Scientist: The target is a bacterial protein containing a GreA/GreB transcription elongation factor N-terminal domain: MREIQTKAQKLRDLKKRLKELEEVKLKEALAKYGQAYQESTSNWNENAAWELADEEVSVLRAMITGIKTEIKNLKHPPSPAPTNDPPSGENSK

The starting design is an 88-residue minibinder: SAIKESLLRNLRRAEKELDDVIKNFPGLDARDLRVLLQIYQVLSDAVQDFVLEDDEEDEEDEESMAKFIKDVMPYFENMLRPVIKKAQ

Computed backbone of the complex, before any changes:
């Protein structure tokens, strides 16, 4: 019972975290990234800020992808069989 | 879903704009290309995941993802314009 609620609660927490990462953190990182790019186009000293912002976007994308995969795995545990047909009594092939 | 089709249309437009910039401005340096590609990939990842999701999820998730994409599109456009201006 607790484990069932923990799984459902984890799914909700992952969705909330995904939403925060995309709508808040990634959006903010993209704004910094674009601003750093514009400032760095004519100034080598500001290239490091752009590189740091570029890495932040990349890290956030990877975190988002990982959370999306984790959510997908919770909803559809990976299986070599077609989707949801548990082995009927007749089963596998 | 009209929302998914509209977002796919926006993604295809962004892709076409990116492709045009790459073809028409061969003097772009690696930084210029990277910033455009990175932002485009953010859009592409979100739209494709949103489109490919089973839609048995709730409409709140769809609306939230669509809003995210609408918020990111201006960042792409904001980067595309100065890159084109610089390359002209």
């Amino acid at each position: 019972m607790r484990e069932i609620q923990t799984k459902a609660q984890k799914l909700r927490d992952l969705k909330k975290r995904l939403k925060e990462l995309e709508e808040v953190k990634l959006k903010e990182a993209l704004a910094k990234y674009g601003q750093a790019y514009q400032e760095s186009t004519s100034n080598w000293n500001e290239n490091a800020a752009w590189e740091l912002a570029d890495e932040e976007v990349s890290v956030l994308r990877a975190m988002i992808t990982g959370i999306k995969t984790e959510i997908k795995n919770l909803k559809h545990p990976p299986s070599p069989a077609p989707t949801n047909d548990p082995p009927s009594g007749e089963n596998s092939k | 879903s009209a929302i998914k089709e509209s977002l796919l249309r926006n993604l295809r437009r962004a892709e076409k704009e990116l492709d045009d910039v790459i073809k028409n401005f061969p003097g772009l340096d690696a930084r210029d290309l990277r910033v455009l590609l990175q932002i485009y990939q953010v859009l592409s990842d979100a739209v494709q995941d949103f489109v490919l999701e089973d839609d048995e999820e709730d409409e709140e998730d769809e609306e939230s993802m669509a809003k995210f994409i609408k918020d990111v599109m201006p960042y792409f456009e904001n980067m595309l314009r100065p890159v084109i201006k610089k390359a002209q």

How does it sit?

Colleague: Its second and third helices lie against the target's helices, covering Leu26, Leu30, Tyr33 and Tyr37, while its acidic side chains meet the target's Arg61 and several lysines. These structures and all changes in binding are predictions, not measurements.

Scientist: What happens with threonine in place of Gln38? That helix 2 glutamine touches the target's Tyr33 and Val57 and hydrogen-bonds to Asp54, Ser58 and Arg61.

Colleague: Predicted affinity rises, and this variant becomes the running best. Threonine gives up that network but keeps touching target Tyr33 and hydrogen-bonds to it. A short side chain may cost less to hold in position.

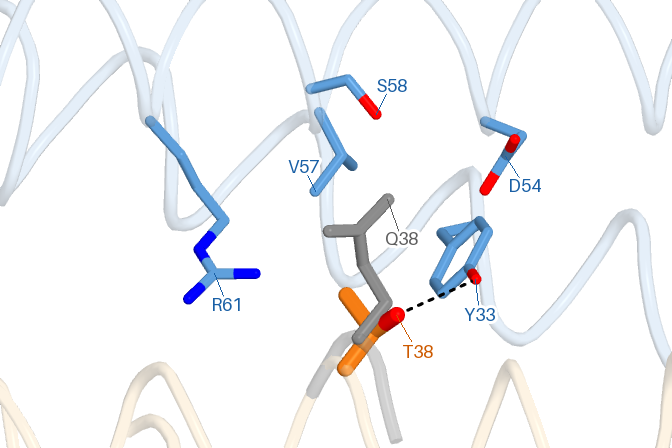
Threonine (orange) in place of Gln38 (gray), with target Tyr33, Asp54, Val57, Ser58 and Arg61 (blue). Dashes in these pictures mark polar contacts in a single prediction; the discussion ignores those that don't recur across predictions.

Scientist: And serine in place of Val72, which rests on target Leu30 from helix 3?

Colleague: Predicted binding is greatly reduced, so valine stays. Serine finds no lasting partner, and probably leaves a hydrophobic patch poorly covered.

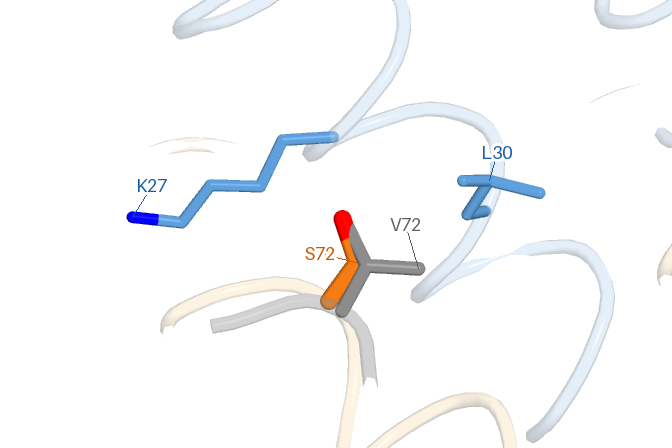
Serine in place of Val72, with target Lys27 and Leu30.

Scientist: What about tyrosine in place of Asp32 and arginine in place of Ser64? The originals hydrogen-bond to target Tyr37 from helix 2 and Glu23 from helix 3, respectively.

Colleague: Predicted affinity falls sharply, and neither is kept. Tyrosine still touches target Tyr37 and arginine lies against target Lys19, but both hydrogen bonds vanish. That loss, or the meeting of positive charges, could be responsible; the two mutations cannot be separated.

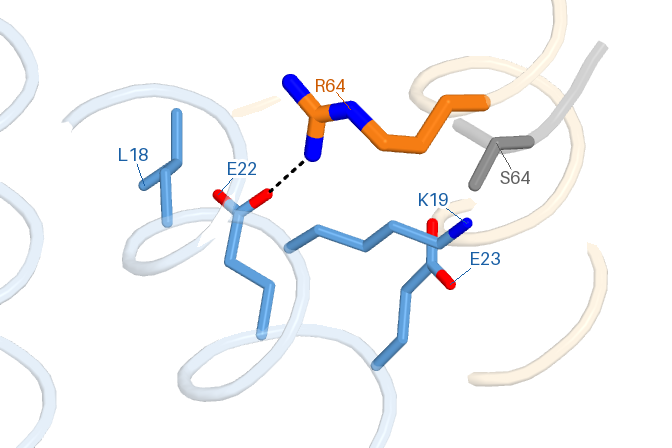
Arginine in place of Ser64, with target Lys19, Glu22 and Glu23.

Scientist: Next is glutamate in place of Gln41, with valine in place of Pro82. The glutamine touches target Arg61, and the proline grazes the target's Gln38.

Colleague: Predicted binding is improved, and both join Thr38 in the running best. Glutamate forms a salt bridge with target Arg61, while valine settles against target Gln38. Charge pairing may help, as may ridding helix 3 of a proline, but neither earns the credit alone.

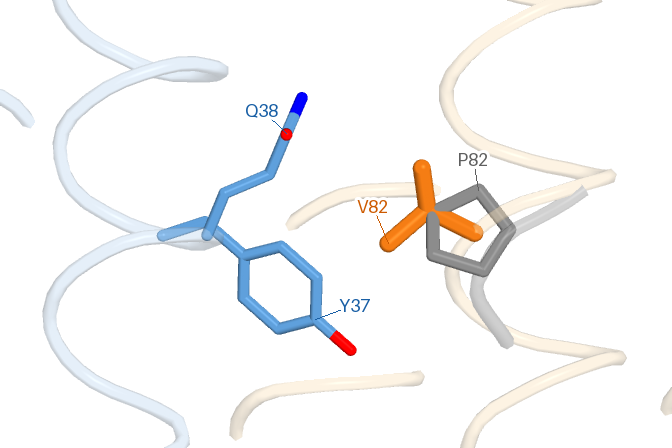
Valine in place of Pro82, with target Tyr37 and Gln38.

Scientist: In helix 2, what of isoleucine in place of Val35 and histidine in place of Ala46? Valine sits among target Tyr33, Tyr37 and Trp50; alanine hardly reaches target Glu22.

Colleague: Predicted affinity falls, so both are dropped. Isoleucine keeps the aromatic partners and histidine hydrogen-bonds to target Glu22, but binder Val42 loses target Leu30. The added bulk may shift the helices.

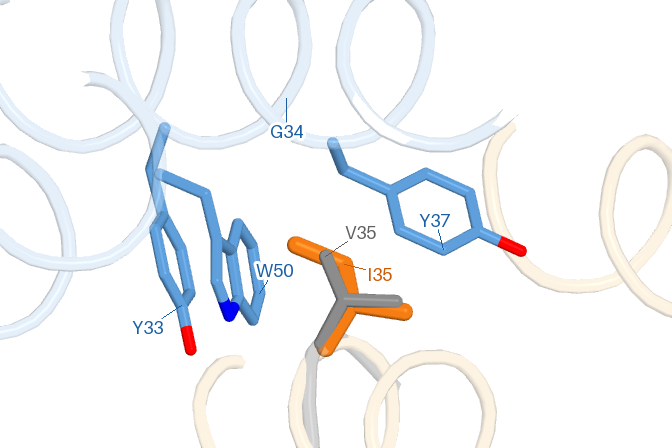
Isoleucine in place of Val35, with target Tyr33, Tyr37 and Trp50.

Scientist: And lysine in place of Met65, with arginine in place of Lys86? These helix 3 residues touch target Glu22 and Thr41, respectively.

Colleague: Predicted binding is essentially unchanged, and the running best stands. Lysine only brushes target Glu23. Arginine keeps target Thr41 and adds a hydrogen bond to Tyr37, without evident benefit to the pair.

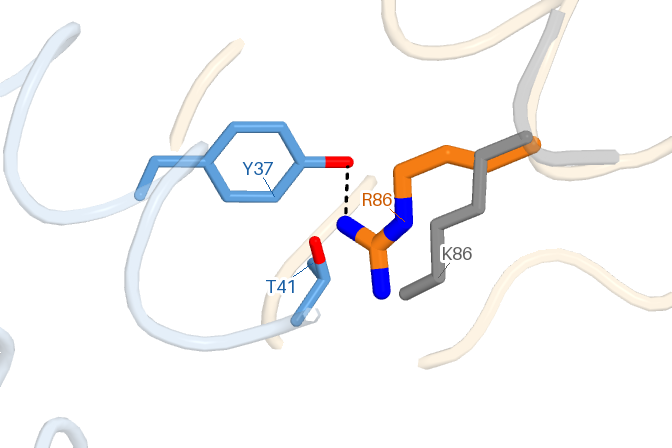
Arginine in place of Lys86, with target Tyr37 and Thr41.

Scientist: Suppose arginine in place of Lys86 comes with tryptophan in place of Phe68, whose ring meets target Glu22, Glu23 and Lys27 from helix 3?

Colleague: Predicted affinity stays about level, so neither is adopted. Tryptophan also reaches target Leu26 and hydrogen-bonds to the backbone of both glutamates, while arginine touches target Thr41. Lost contacts elsewhere may offset these gains.

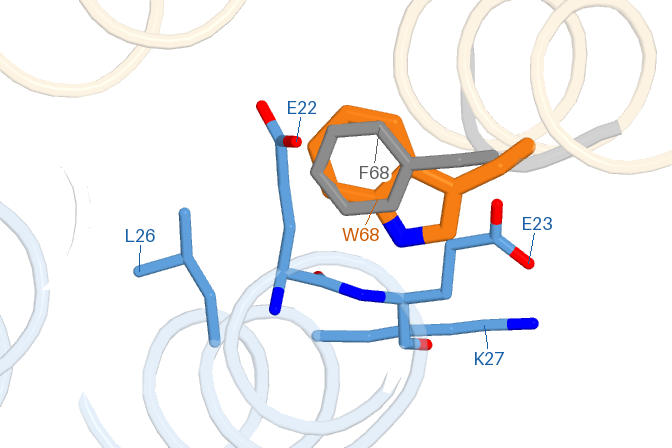
Tryptophan in place of Phe68, with target Glu22, Glu23, Leu26 and Lys27.

Scientist: What does arginine in place of Lys86, beside target Thr41, do alone?

Colleague: It leaves predicted binding much the same, and lysine stays. Arginine touches the same threonine, so the two seem interchangeable here.

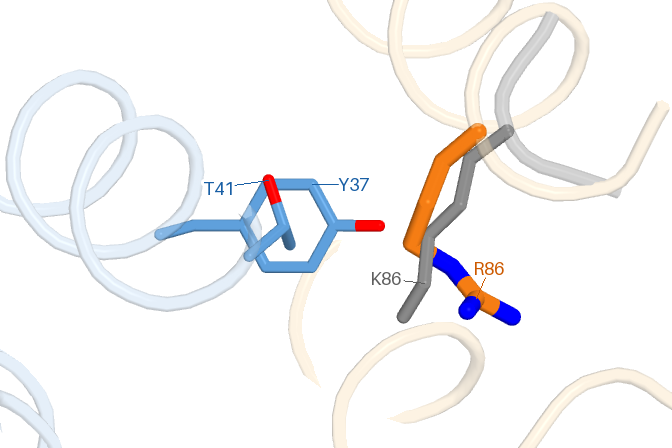
Arginine in place of Lys86, with target Tyr37 and Thr41.

Scientist: How about leucine in place of Phe68, the ring against target Glu22, Glu23 and Lys27?

Colleague: Predicted binding is reduced, so phenylalanine remains. Of those partners, leucine retains only Glu22. A broad ring, as in phenylalanine or tryptophan, probably covers the carbon stretches of these charged residues better.

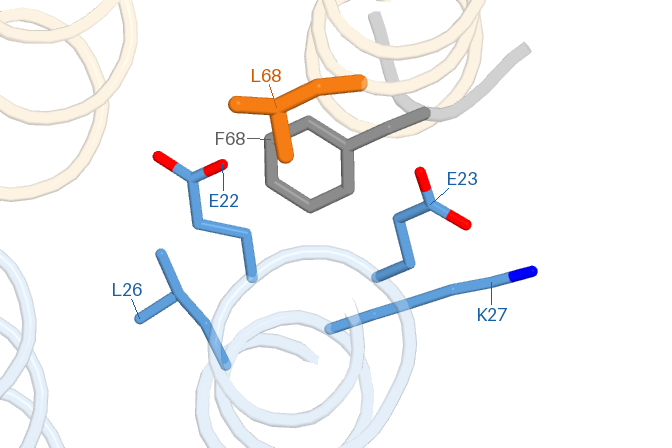
Leucine in place of Phe68, with target Glu22, Glu23, Leu26 and Lys27.

Scientist: Consider phenylalanine in place of Val35, amid the target's aromatic cluster, with glutamine in place of Thr38, which hydrogen-bonds to target Tyr33.

Colleague: There is little change in predicted affinity, and neither carries forward. Phenylalanine keeps the cluster and adds target Gly34; glutamine hydrogen-bonds to target Tyr33, Asp54 and Ser58. Since threonine was favored earlier, the ring might be compensating for its removal.

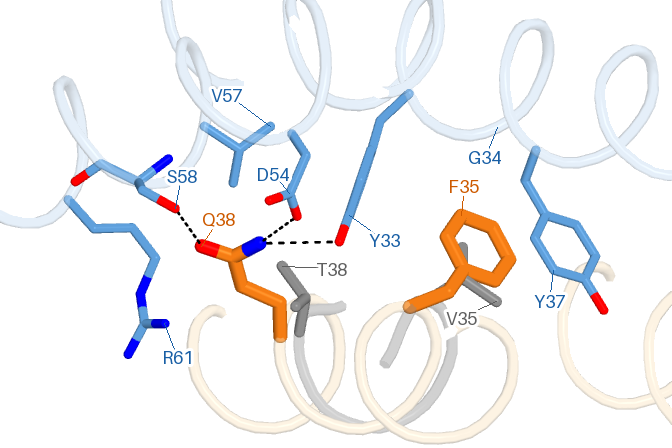
Glutamine in place of Thr38 and phenylalanine in place of Val35, with target Tyr33, Tyr37, Asp54 and Ser58.

Scientist: And alanine in place of Val83, which leans on target Tyr37 from helix 3?

Colleague: Predicted binding is about the same; valine is retained. Alanine scarcely reaches the tyrosine, but binder Lys86 now contacts it, perhaps making up the difference.

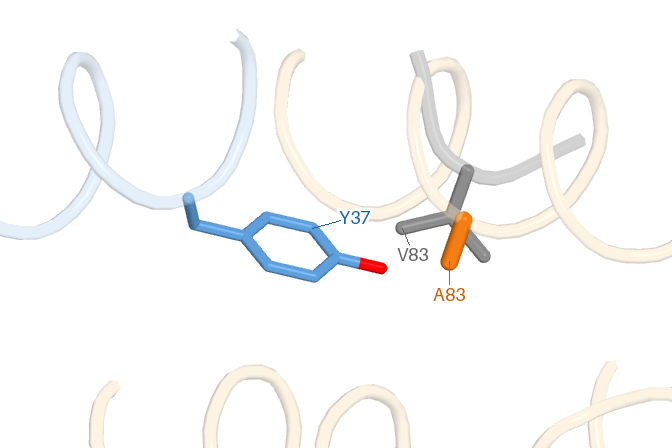
Alanine in place of Val83, with target Tyr37.

Scientist: In the binder's loop, what about aspartate in place of Glu53, which just skims target Lys75?

Colleague: Predicted affinity hardly moves, so the running best holds. Aspartate forms a salt bridge with that lysine while binder Glu57 loses its own, apparently an even trade.

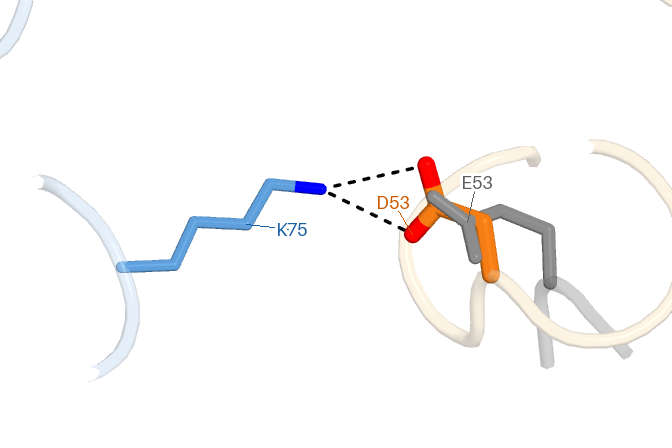
Aspartate in place of Glu53, with target Lys75.

Scientist: What follows from histidine in place of Val35, among target Tyr33, Tyr37 and Trp50?

Colleague: Predicted affinity falls, and valine stays. Histidine hydrogen-bonds to target Tyr33 but loses Trp50, and binder Thr38 loses its bond to Tyr33. This cluster seems to prefer a nonpolar partner.

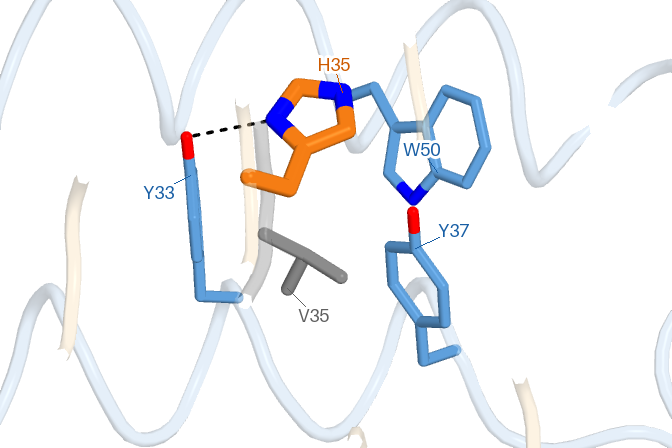
Histidine in place of Val35, with target Tyr33, Tyr37 and Trp50.

Scientist: And glutamate in place of Asp55, a loop residue with no regular partner on the target?

Colleague: Predicted binding is effectively unchanged, so it is not kept. Glutamate pairs with target Lys75, again as binder Glu57 lets go. One acidic partner may be all that lysine needs.

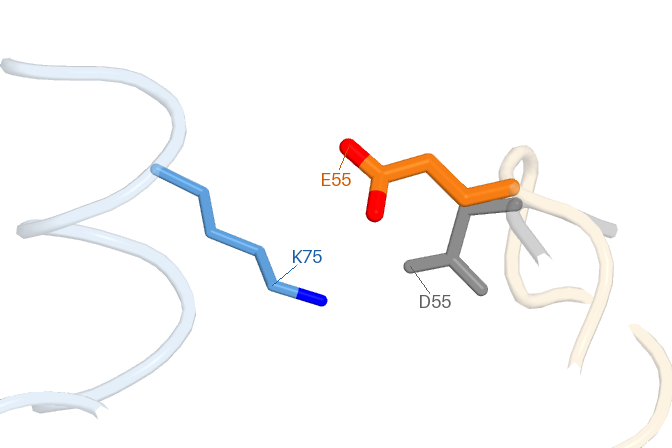
Glutamate in place of Asp55, with target Lys75.

Scientist: What of glutamate in place of Asp45, which forms a salt bridge from helix 2 to target Arg61?

Colleague: Predicted affinity holds roughly steady, and aspartate remains. The bridge survives, suggesting that either length can deliver the charge.

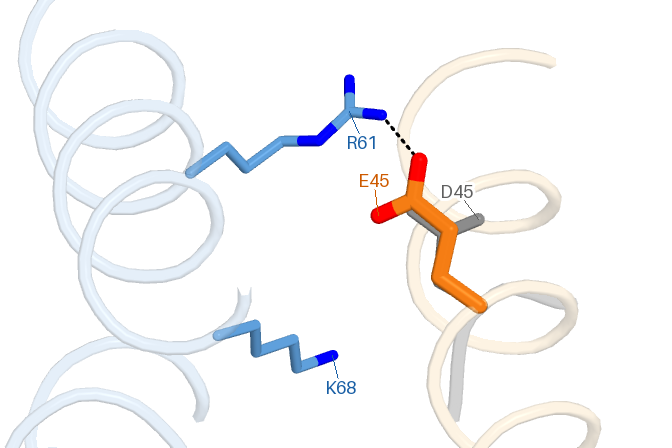
Glutamate in place of Asp45, with target Arg61 and Lys68.

Scientist: And arginine in place of Met65, which lies against target Glu22?

Colleague: No clear change in predicted binding, so methionine stays. Like lysine earlier, arginine only grazes target Glu23, so the methionine's contact probably matters little.

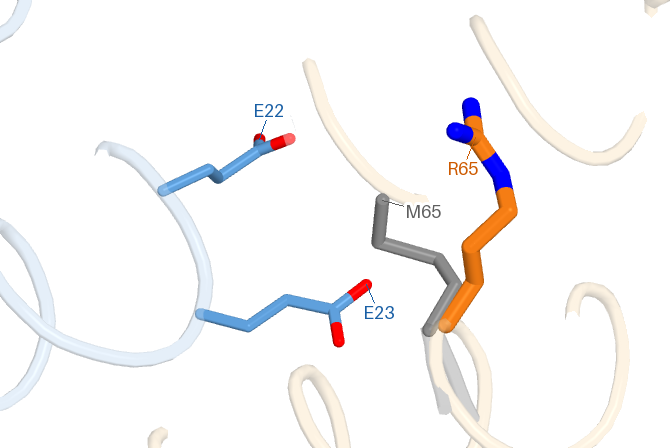
Arginine in place of Met65, with target Glu22 and Glu23.

Scientist: Which design is best overall?

Colleague: The one carrying Thr38, Glu41 and Val82, whose predicted binding is greatly improved over the start: SAIKESLLRNLRRAEKELDDVIKNFPGLDARDLRVLLTIYEVLSDAVQDFVLEDDEEDEEDEESMAKFIKDVMPYFENMLRVVIKKAQ

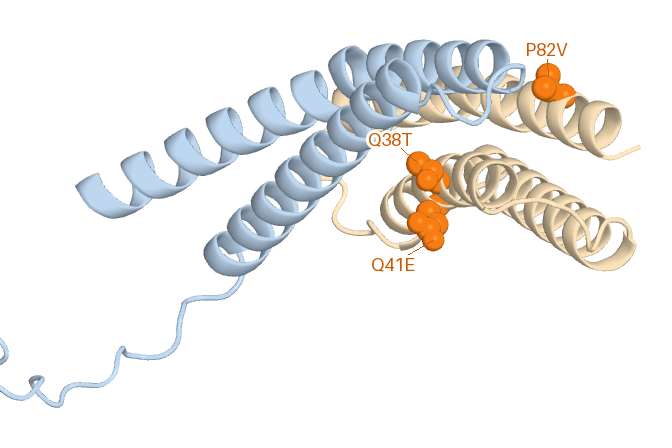
The final complex, with the target pale blue, the binder pale orange and its Thr38, Glu41 and Val82 side chains as orange spheres.

Scientist: So what does this target want from a binder?

Colleague: The predictions favor nonpolar contacts from both helices: Val72 on target Leu30, Val35 in the target's aromatic cluster, and an aromatic ring at binder position 68. They also favor compact Thr38 against target Tyr33 and, as a pair, acidic Glu41 by target Arg61 with Val82 by target Gln38.

They disfavor serine at binder position 72, histidine at 35 and leucine at 68, along with the bulkier combinations of Tyr32 with Arg64 and Ile35 with His46. Swapping aspartate and glutamate, or adding arginine at 65 or 86, brings little predicted benefit, and a new contact often merely replaces an old one.